# Designing a minibinder for dUTP diphosphatase

Target, dUTP diphosphatase: MKIKVKKLYQDAIIPQVMRVGDAAMDFYAYKNYIMKPGERIIVETGVAIAIPEGYWGNVRDRSGLAGKHGLHIMAGVIDSNYRGEIQVVIVNLGQETYQIEKGHRICQMIIEKHENIETSEVDELNQTNRGEDKLASSGY

Starting binder: DDDRFESTGDFYNRLIKEHPEAYEMADDLLDGGVSPEEAQARVAREFRGDPRAARMGRRFIRYRARERAKLQ

All structures and effects described here are computed predictions, and none has been checked by experiment.

## Tyr12Trp/Asn13Leu/Lys70Val

What does Tyr12Trp/Asn13Leu/Lys70Val do to the starting binder, our first reference? It is predicted to be harmful, leaving no reliable binding position. In the reference's first helix, Tyr12 rests against target Ile13 and Gly103, while Asn13 hydrogen-bonds to the backbone of target Ile14. Lys70 only grazes the target. Tryptophan may crowd the site, and leucine's side chain cannot hydrogen-bond, but their effects cannot be separated.

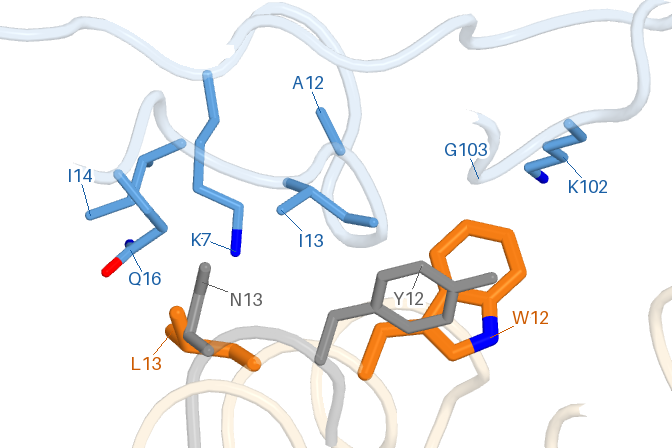
Tyr12Trp and Asn13Leu near target Ile13, Ile14 and Gly103, with old side chains gray, new ones orange and target residues blue. Here and below, any dashes link polar atoms that lie close in one sampled model; the description keeps to bonds found in a majority of the models.

## Leu71Met

How does Leu71Met, in the fourth helix, compare? Predicted binding is essentially unchanged, so the reference stays. Leucine lies against target Asn32, Tyr33, Ile34 and Gln99; methionine gives up Tyr33 but reaches Ile100 and Glu101. Either flexible, nonpolar side chain seems to suit this patch.

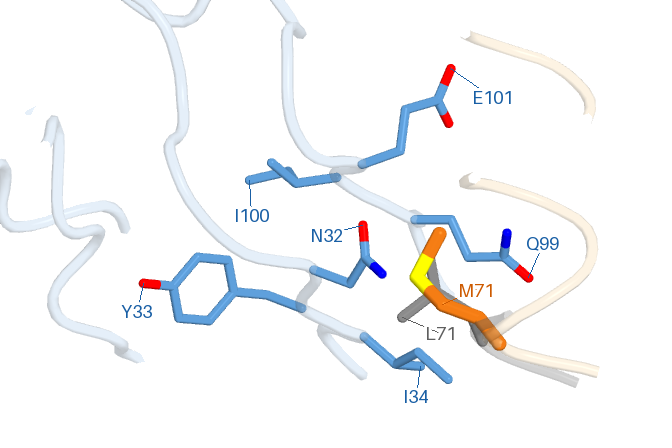
Leu71Met beside target Asn32, Tyr33, Ile34 and Gln99 to Glu101.

## Met25Leu/Glu67Ala/Leu71Met

What happens with Met25Leu/Glu67Ala/Leu71Met? This step is predicted to be harmless, though it is not kept. Binder position 25 has no lasting target contact either way. Ala67 still touches target Glu101 but loses glutamate's contact with Lys102 and hydrogen bond to Asn32, suggesting that both are dispensable. Met71 covers leucine's patch plus target Glu101.

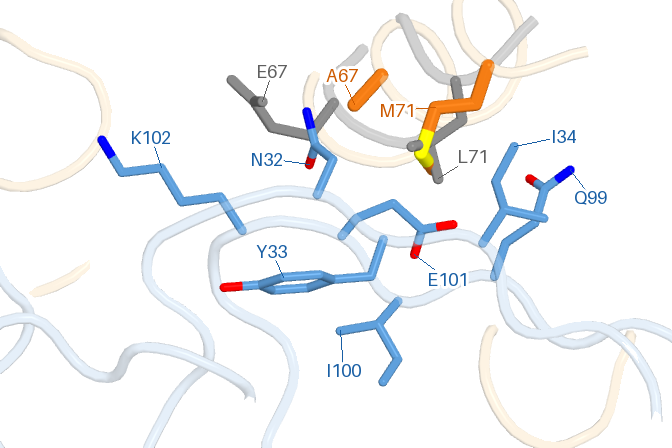
Leu71Met and Glu67Ala near target Asn32, Ile34, Glu101 and Lys102.

## Asn13Arg/Asp31Gly/Leu71Arg

What is the effect of Asn13Arg/Asp31Gly/Leu71Arg? It scores far below the reference, with no dependable placement. Glycine removes binder Asp31's salt bridge to target Arg62 and hydrogen bond to His104, and may loosen the second helix. The arginines put long, charged side chains where Asn13 bonded to target backbone and Leu71 provided nonpolar packing. Any of these could contribute.

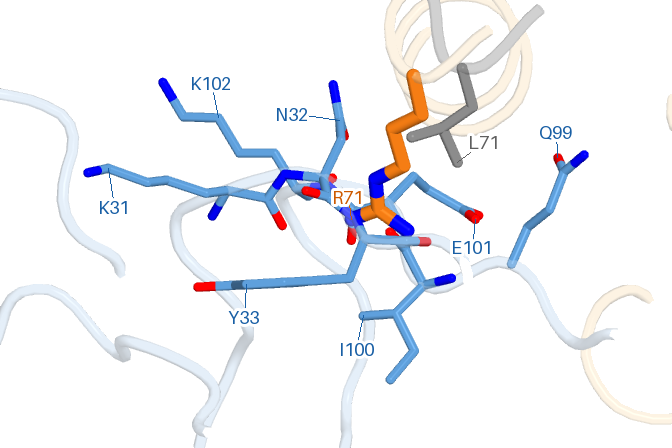
Leu71Arg, overlaid on the reference pose, near target Asn32, Tyr33 and Gln99.

## Glu67Arg

How does the charge reversal Glu67Arg fare? It is expected to hurt, and the model cannot place the binder confidently. Glu67 bonds to target Asn32 and touches Glu101 and Lys102. Since alanine was tolerated here in combination, arginine's bulk or its positive charge near Lys102 is a likelier cause than the missing hydrogen bond.

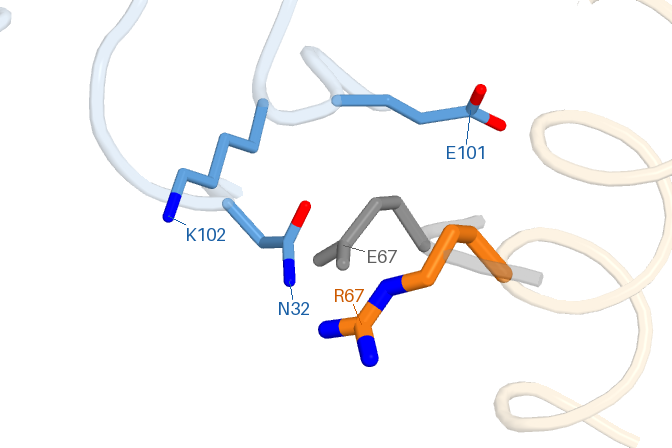
Glu67Arg with target Asn32, Glu101 and Lys102.

## Asp31Glu

What does Asp31Glu do? Predicted binding is greatly improved, and this variant becomes the reference. Glutamate preserves the salt bridge to target Arg62 and the binder's backbone hydrogen bond to His69. It trades the hydrogen bond to target His104 for packing against Gly64, Leu65 and His104. Its extra methylene probably fills the site better while retaining the charge.

Elsewhere, binder Tyr23 gains packing and a hydrogen bond with target Arg105, and binder Tyr12 reaches Lys102, while binder Asp27 loses its bridge to Arg62.

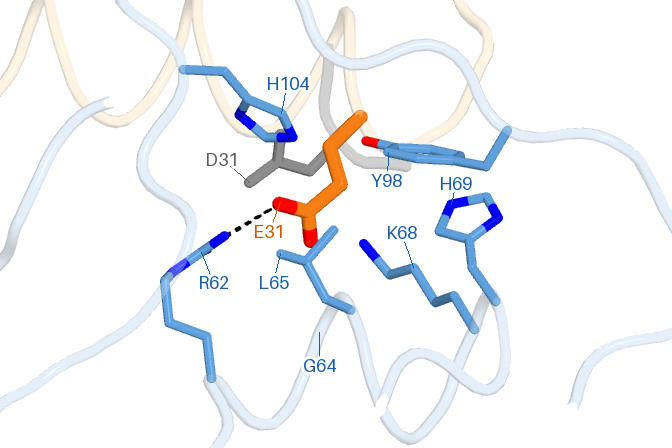
Asp31Glu among target Arg62, Gly64, Leu65, His69 and His104.

## Gly32Leu

What about Gly32Leu, one position along the second helix? It scores about level with the reference and is not adopted. Glycine has no steady target contact, and leucine only brushes target Lys68, apparently burying too little surface to matter. The bridge from binder Asp10 to target Lys7 disappears without evident cost.

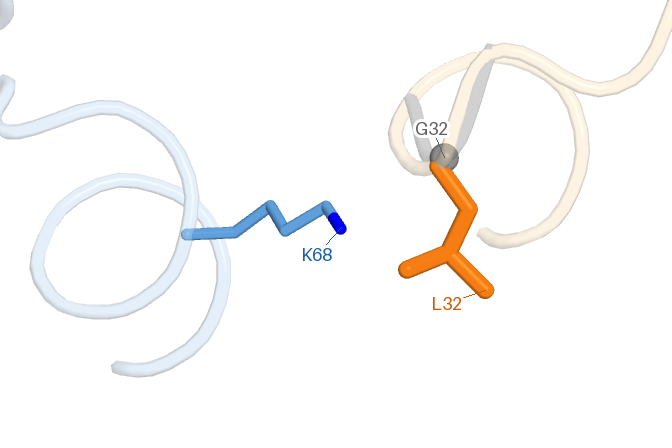
Gly32Leu beside target Lys68.

## Thr8Ser

How does Thr8Ser affect the complex? Predicted binding is about the same, so threonine stays. In the first helix it scarcely meets target Asp11, whereas serine hydrogen-bonds to Asp11 and Lys102. Such bonds may merely replace bonds to water, bringing little net gain.

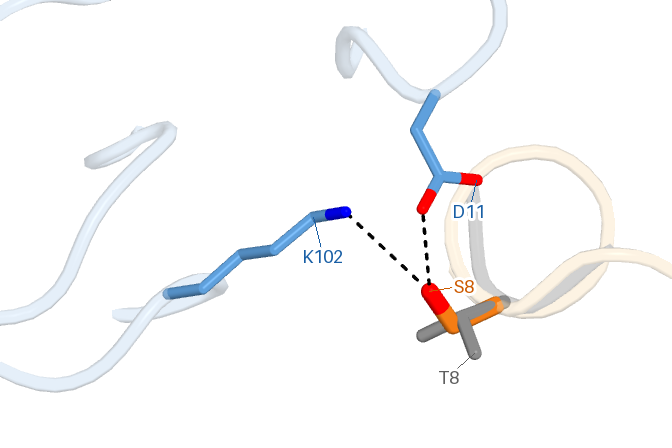
Thr8Ser with target Asp11 and Lys102.

## Glu24Ala/Arg64Phe/Leu71Thr

What follows from Glu24Ala/Arg64Phe/Leu71Thr? The step is predicted to destabilize the complex severely. Ala24 makes a backbone hydrogen bond to target Arg105 but gives up glutamate's packing on Met18 and bridges to Arg19 and Arg105. Phe64 still lies against target Glu101 and His104, without arginine's salt bridge to Glu101. The shorter Thr71 hardly reaches leucine's patch. The first helix also loses contacts, so the damage has no single clear source.

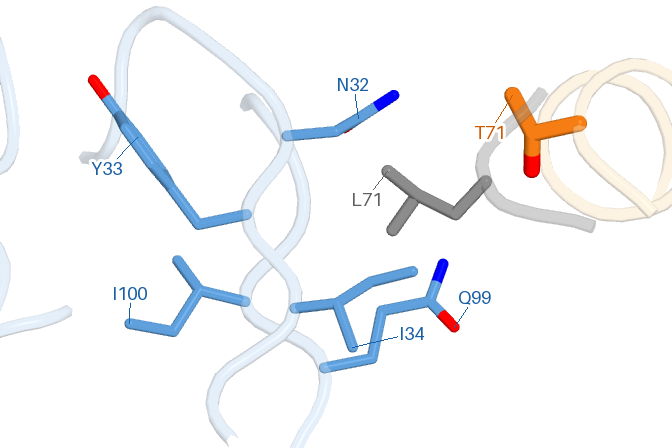
Leu71Thr near target Asn32, Tyr33, Ile34 and Gln99.

## Gly9Asn/Asp28His/Phe60His

Where does Gly9Asn/Asp28His/Phe60His leave the design? It is predicted to be very harmful, and no trustworthy pose emerges. Binder Gly9 makes a backbone hydrogen bond to target Asp11, a close approach that a side chain might obstruct. Histidine lacks the negative charge with which Asp28 bridges target Arg62 and Arg105. Phe60 only skims target Gly103, though it may support the binder's fold.

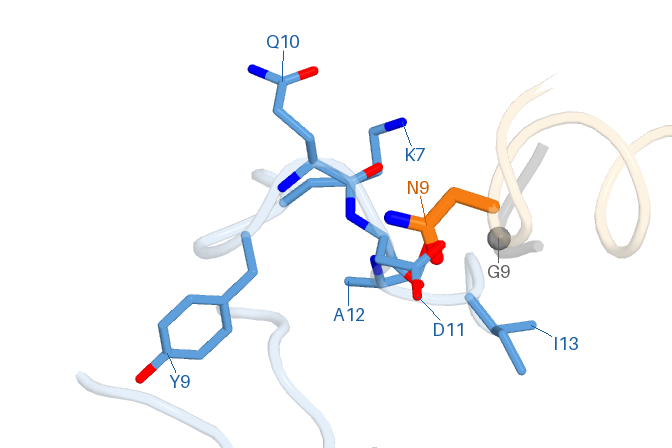
Gly9Asn, superimposed on the reference pose, near target Gln10, Asp11 and Ala12.

## Glu31Leu

How does Glu31Leu perform? Predicted binding is sharply reduced. Leucine nestles against target Gly64, Leu65, Lys68 and His69 and retains the backbone hydrogen bond, but cannot form glutamate's salt bridge to Arg62. Binder Asp27 takes up that arginine while losing its contacts with target His104 and its bond to the Arg105 backbone. Packing alone appears insufficient: the site seems to need both negative charge and reach.

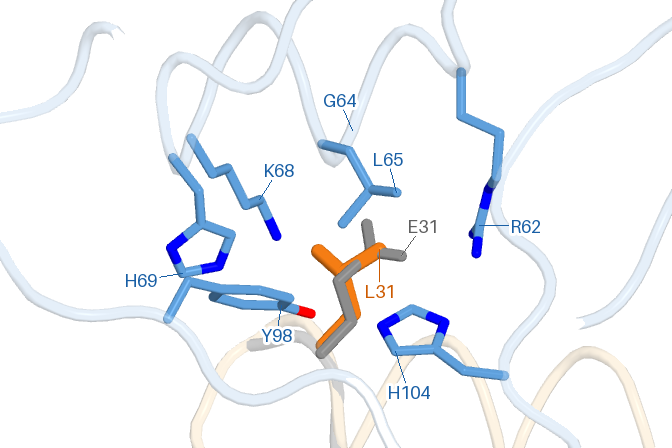
Glu31Leu among target Arg62, Gly64, Leu65, Lys68 and His69.

## Tyr23Lys/Glu31Ile/Leu71Met

What is the result of Tyr23Lys/Glu31Ile/Leu71Met? It scores far below the reference, and its placement is uncertain. Lysine removes the Tyr23 ring, which packs against target Met18, Tyr28 and Arg105, along with its hydrogen bonds to the Gly103 and Arg105 backbone. Isoleucine cannot pair with target Arg62. Leu71Met was harmless alone earlier, so suspicion falls on the other two substitutions.

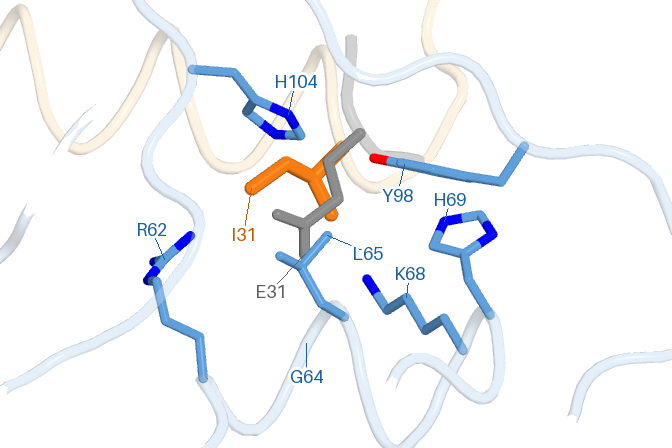
Glu31Ile near target Arg62, Leu65, His69 and His104.

## Pro20Met/Arg64Met/Leu71Phe

How does Pro20Met/Arg64Met/Leu71Phe turn out? It is expected to hurt considerably. Met20 makes fuller contact with target Met18 than proline does, but Met64 keeps only arginine's packing, without the bridge to target Glu101. The rigid Phe71 ring touches target Asn32 and Ile34 and misses Tyr33 and Gln99. First-helix contacts with target Lys7, Asp11 and Ile14 are also lost, perhaps because the binder shifts.

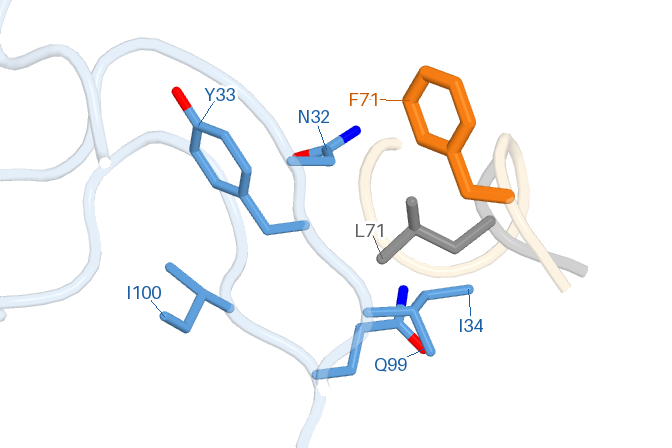
Leu71Phe beside target Asn32, Tyr33, Ile34 and Gln99.

## Asp3Glu/Glu31Asp/Phe60Glu

What does Asp3Glu/Glu31Asp/Phe60Glu bring? Predicted binding is greatly reduced, with no convincing pose. Binder Asp3 sits in a loop without steady target contact, and Glu31Asp reverses the earlier gain. The starting binder did dock with Asp31, however, so replacing the nonpolar Phe60 with a charge may do additional harm, possibly to the fold.

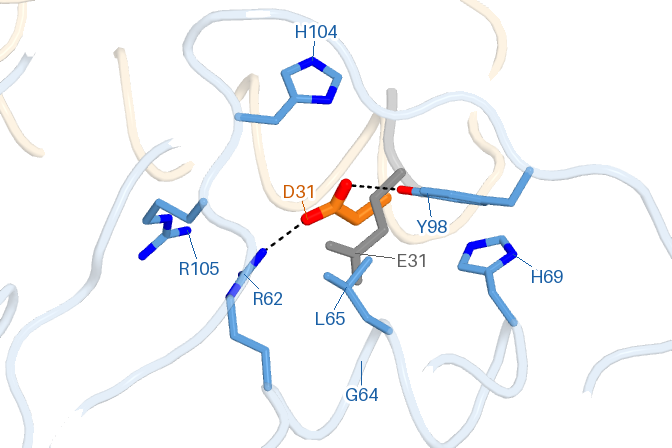
Glu31Asp near target Arg62, Gly64, Leu65 and His104.

## Leu30Ser/Glu31Asp/Leu71Arg

How does Leu30Ser/Glu31Asp/Leu71Arg compare? It is predicted to be strongly harmful, and the binder finds no reliable position. Leu30 has no persistent target contact, but serine could weaken the binder's own packing. Asp31 shortens the reach toward target Gly64 and Leu65, while Arg71 brings charge to the patch around target Ile34. Their separate contributions are unknown.

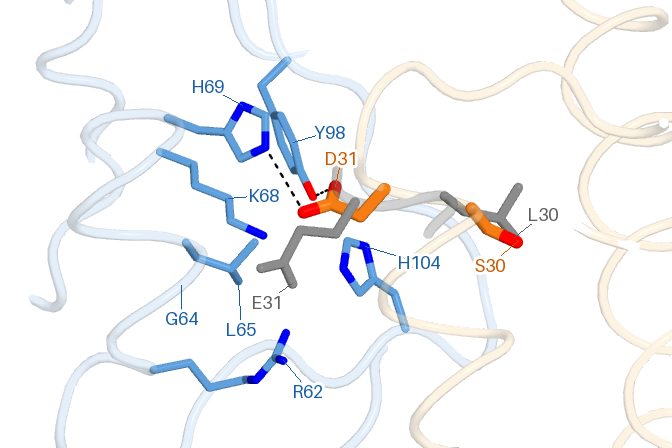
Glu31Asp and Leu30Ser with target Arg62, Gly64, Leu65 and His69.

## Glu24Met/Glu67Ala/Leu71Met

What happens with Glu24Met/Glu67Ala/Leu71Met? It is predicted to be helpful, and all three substitutions enter the reference. Met24 exchanges glutamate's salt bridges for packing against target Arg19 and Arg105, keeps the Met18 contact and makes a backbone hydrogen bond to Arg105. Ala67 loses target Asn32 but retains Glu101, which Met71 now also touches. Binder Phe60 settles against target Gly103.

Methionine may suit the nonpolar stems of the two target arginines. The other two substitutions appeared in a neutral step, which points toward Met24, but that was on a different background and Met24 is never tested alone.

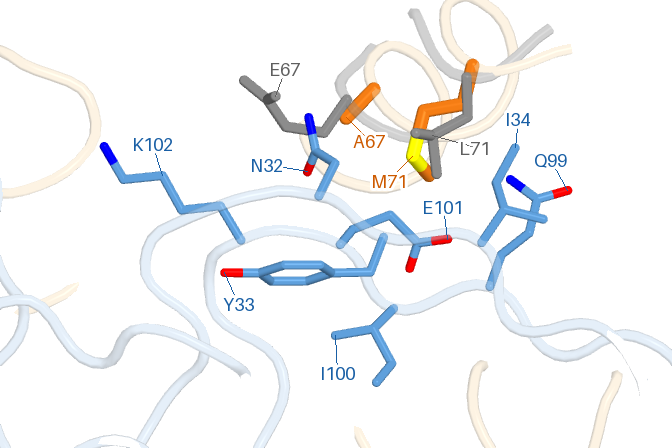
Leu71Met and Glu67Ala beside target Asn32, Tyr33, Ile34, Gln99 and Glu101.

## Met24Arg/Asp27Leu/Met71Arg

What is the effect of Met24Arg/Asp27Leu/Met71Arg? It is predicted to destabilize the complex greatly, leaving no credible pose, so the reference stands. Arg24 would face target Arg19 and Arg105, inviting repulsion. Leucine cannot reproduce Asp27's salt bridge to target Arg105 or its hydrogen bonds to His104 and the Arg105 backbone. Arg71 again replaces nonpolar packing with charge. All three may play a part.

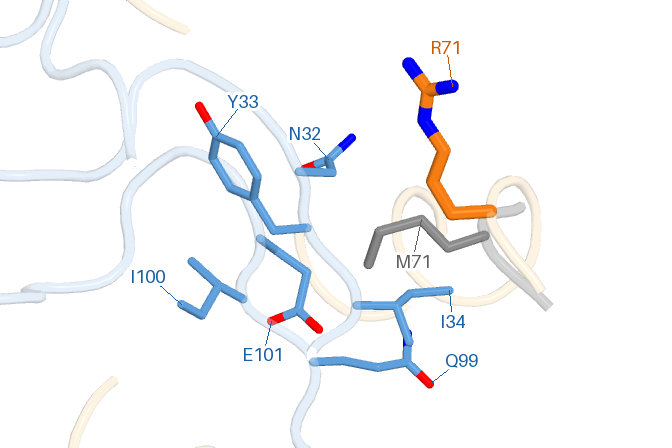
Met71Arg, laid over the reference pose, near target Asn32, Tyr33, Ile34 and Gln99.

## What this target wants from a binder

The best design carries Glu24Met/Asp31Glu/Glu67Ala/Leu71Met. It scores far above the starting binder and has a confidently predicted interface.

Final binder: DDDRFESTGDFYNRLIKEHPEAYMMADDLLEGGVSPEEAQARVAREFRGDPRAARMGRRFIRYRARARAKMQ

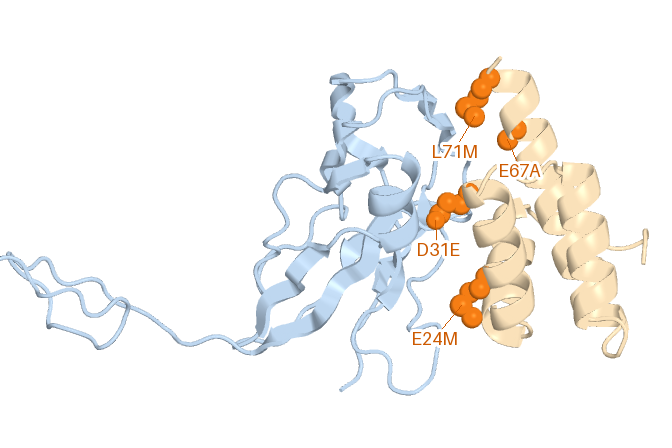
The whole final complex, with the target pale blue, the binder pale orange and side chains that differ from the start as orange spheres.

The predictions favor an acidic second helix facing target Arg62 and Arg105. The clearest preference is glutamate at binder position 31, which combines a salt bridge with packing; aspartate and leucine each do much worse. Binder Asp27 and Asp28 complete the charge network, with aromatic Tyr23 and flexible, nonpolar Met24 packing alongside.

In the first helix, the modelled interface relies on small Gly9, hydrogen-bonding Asn13, and the packing of Tyr12 and Ile16. In the fourth, Arg64 and Arg68 pair with target Glu101, position 67 accepts alanine or glutamate, and position 71 suits leucine or methionine. Most of these preferences rest on contacts or combined substitutions, so they are less certain than the one for Glu31.

The predictions argue against arginine at binder position 67 and, more tentatively, against arginine at 24 or 71, removing the charges at 27, 28 or 64, and putting polar residues in place of Phe60. Extra contacts at the edge, as with Ser8 or Leu32, bring no predicted gain by themselves.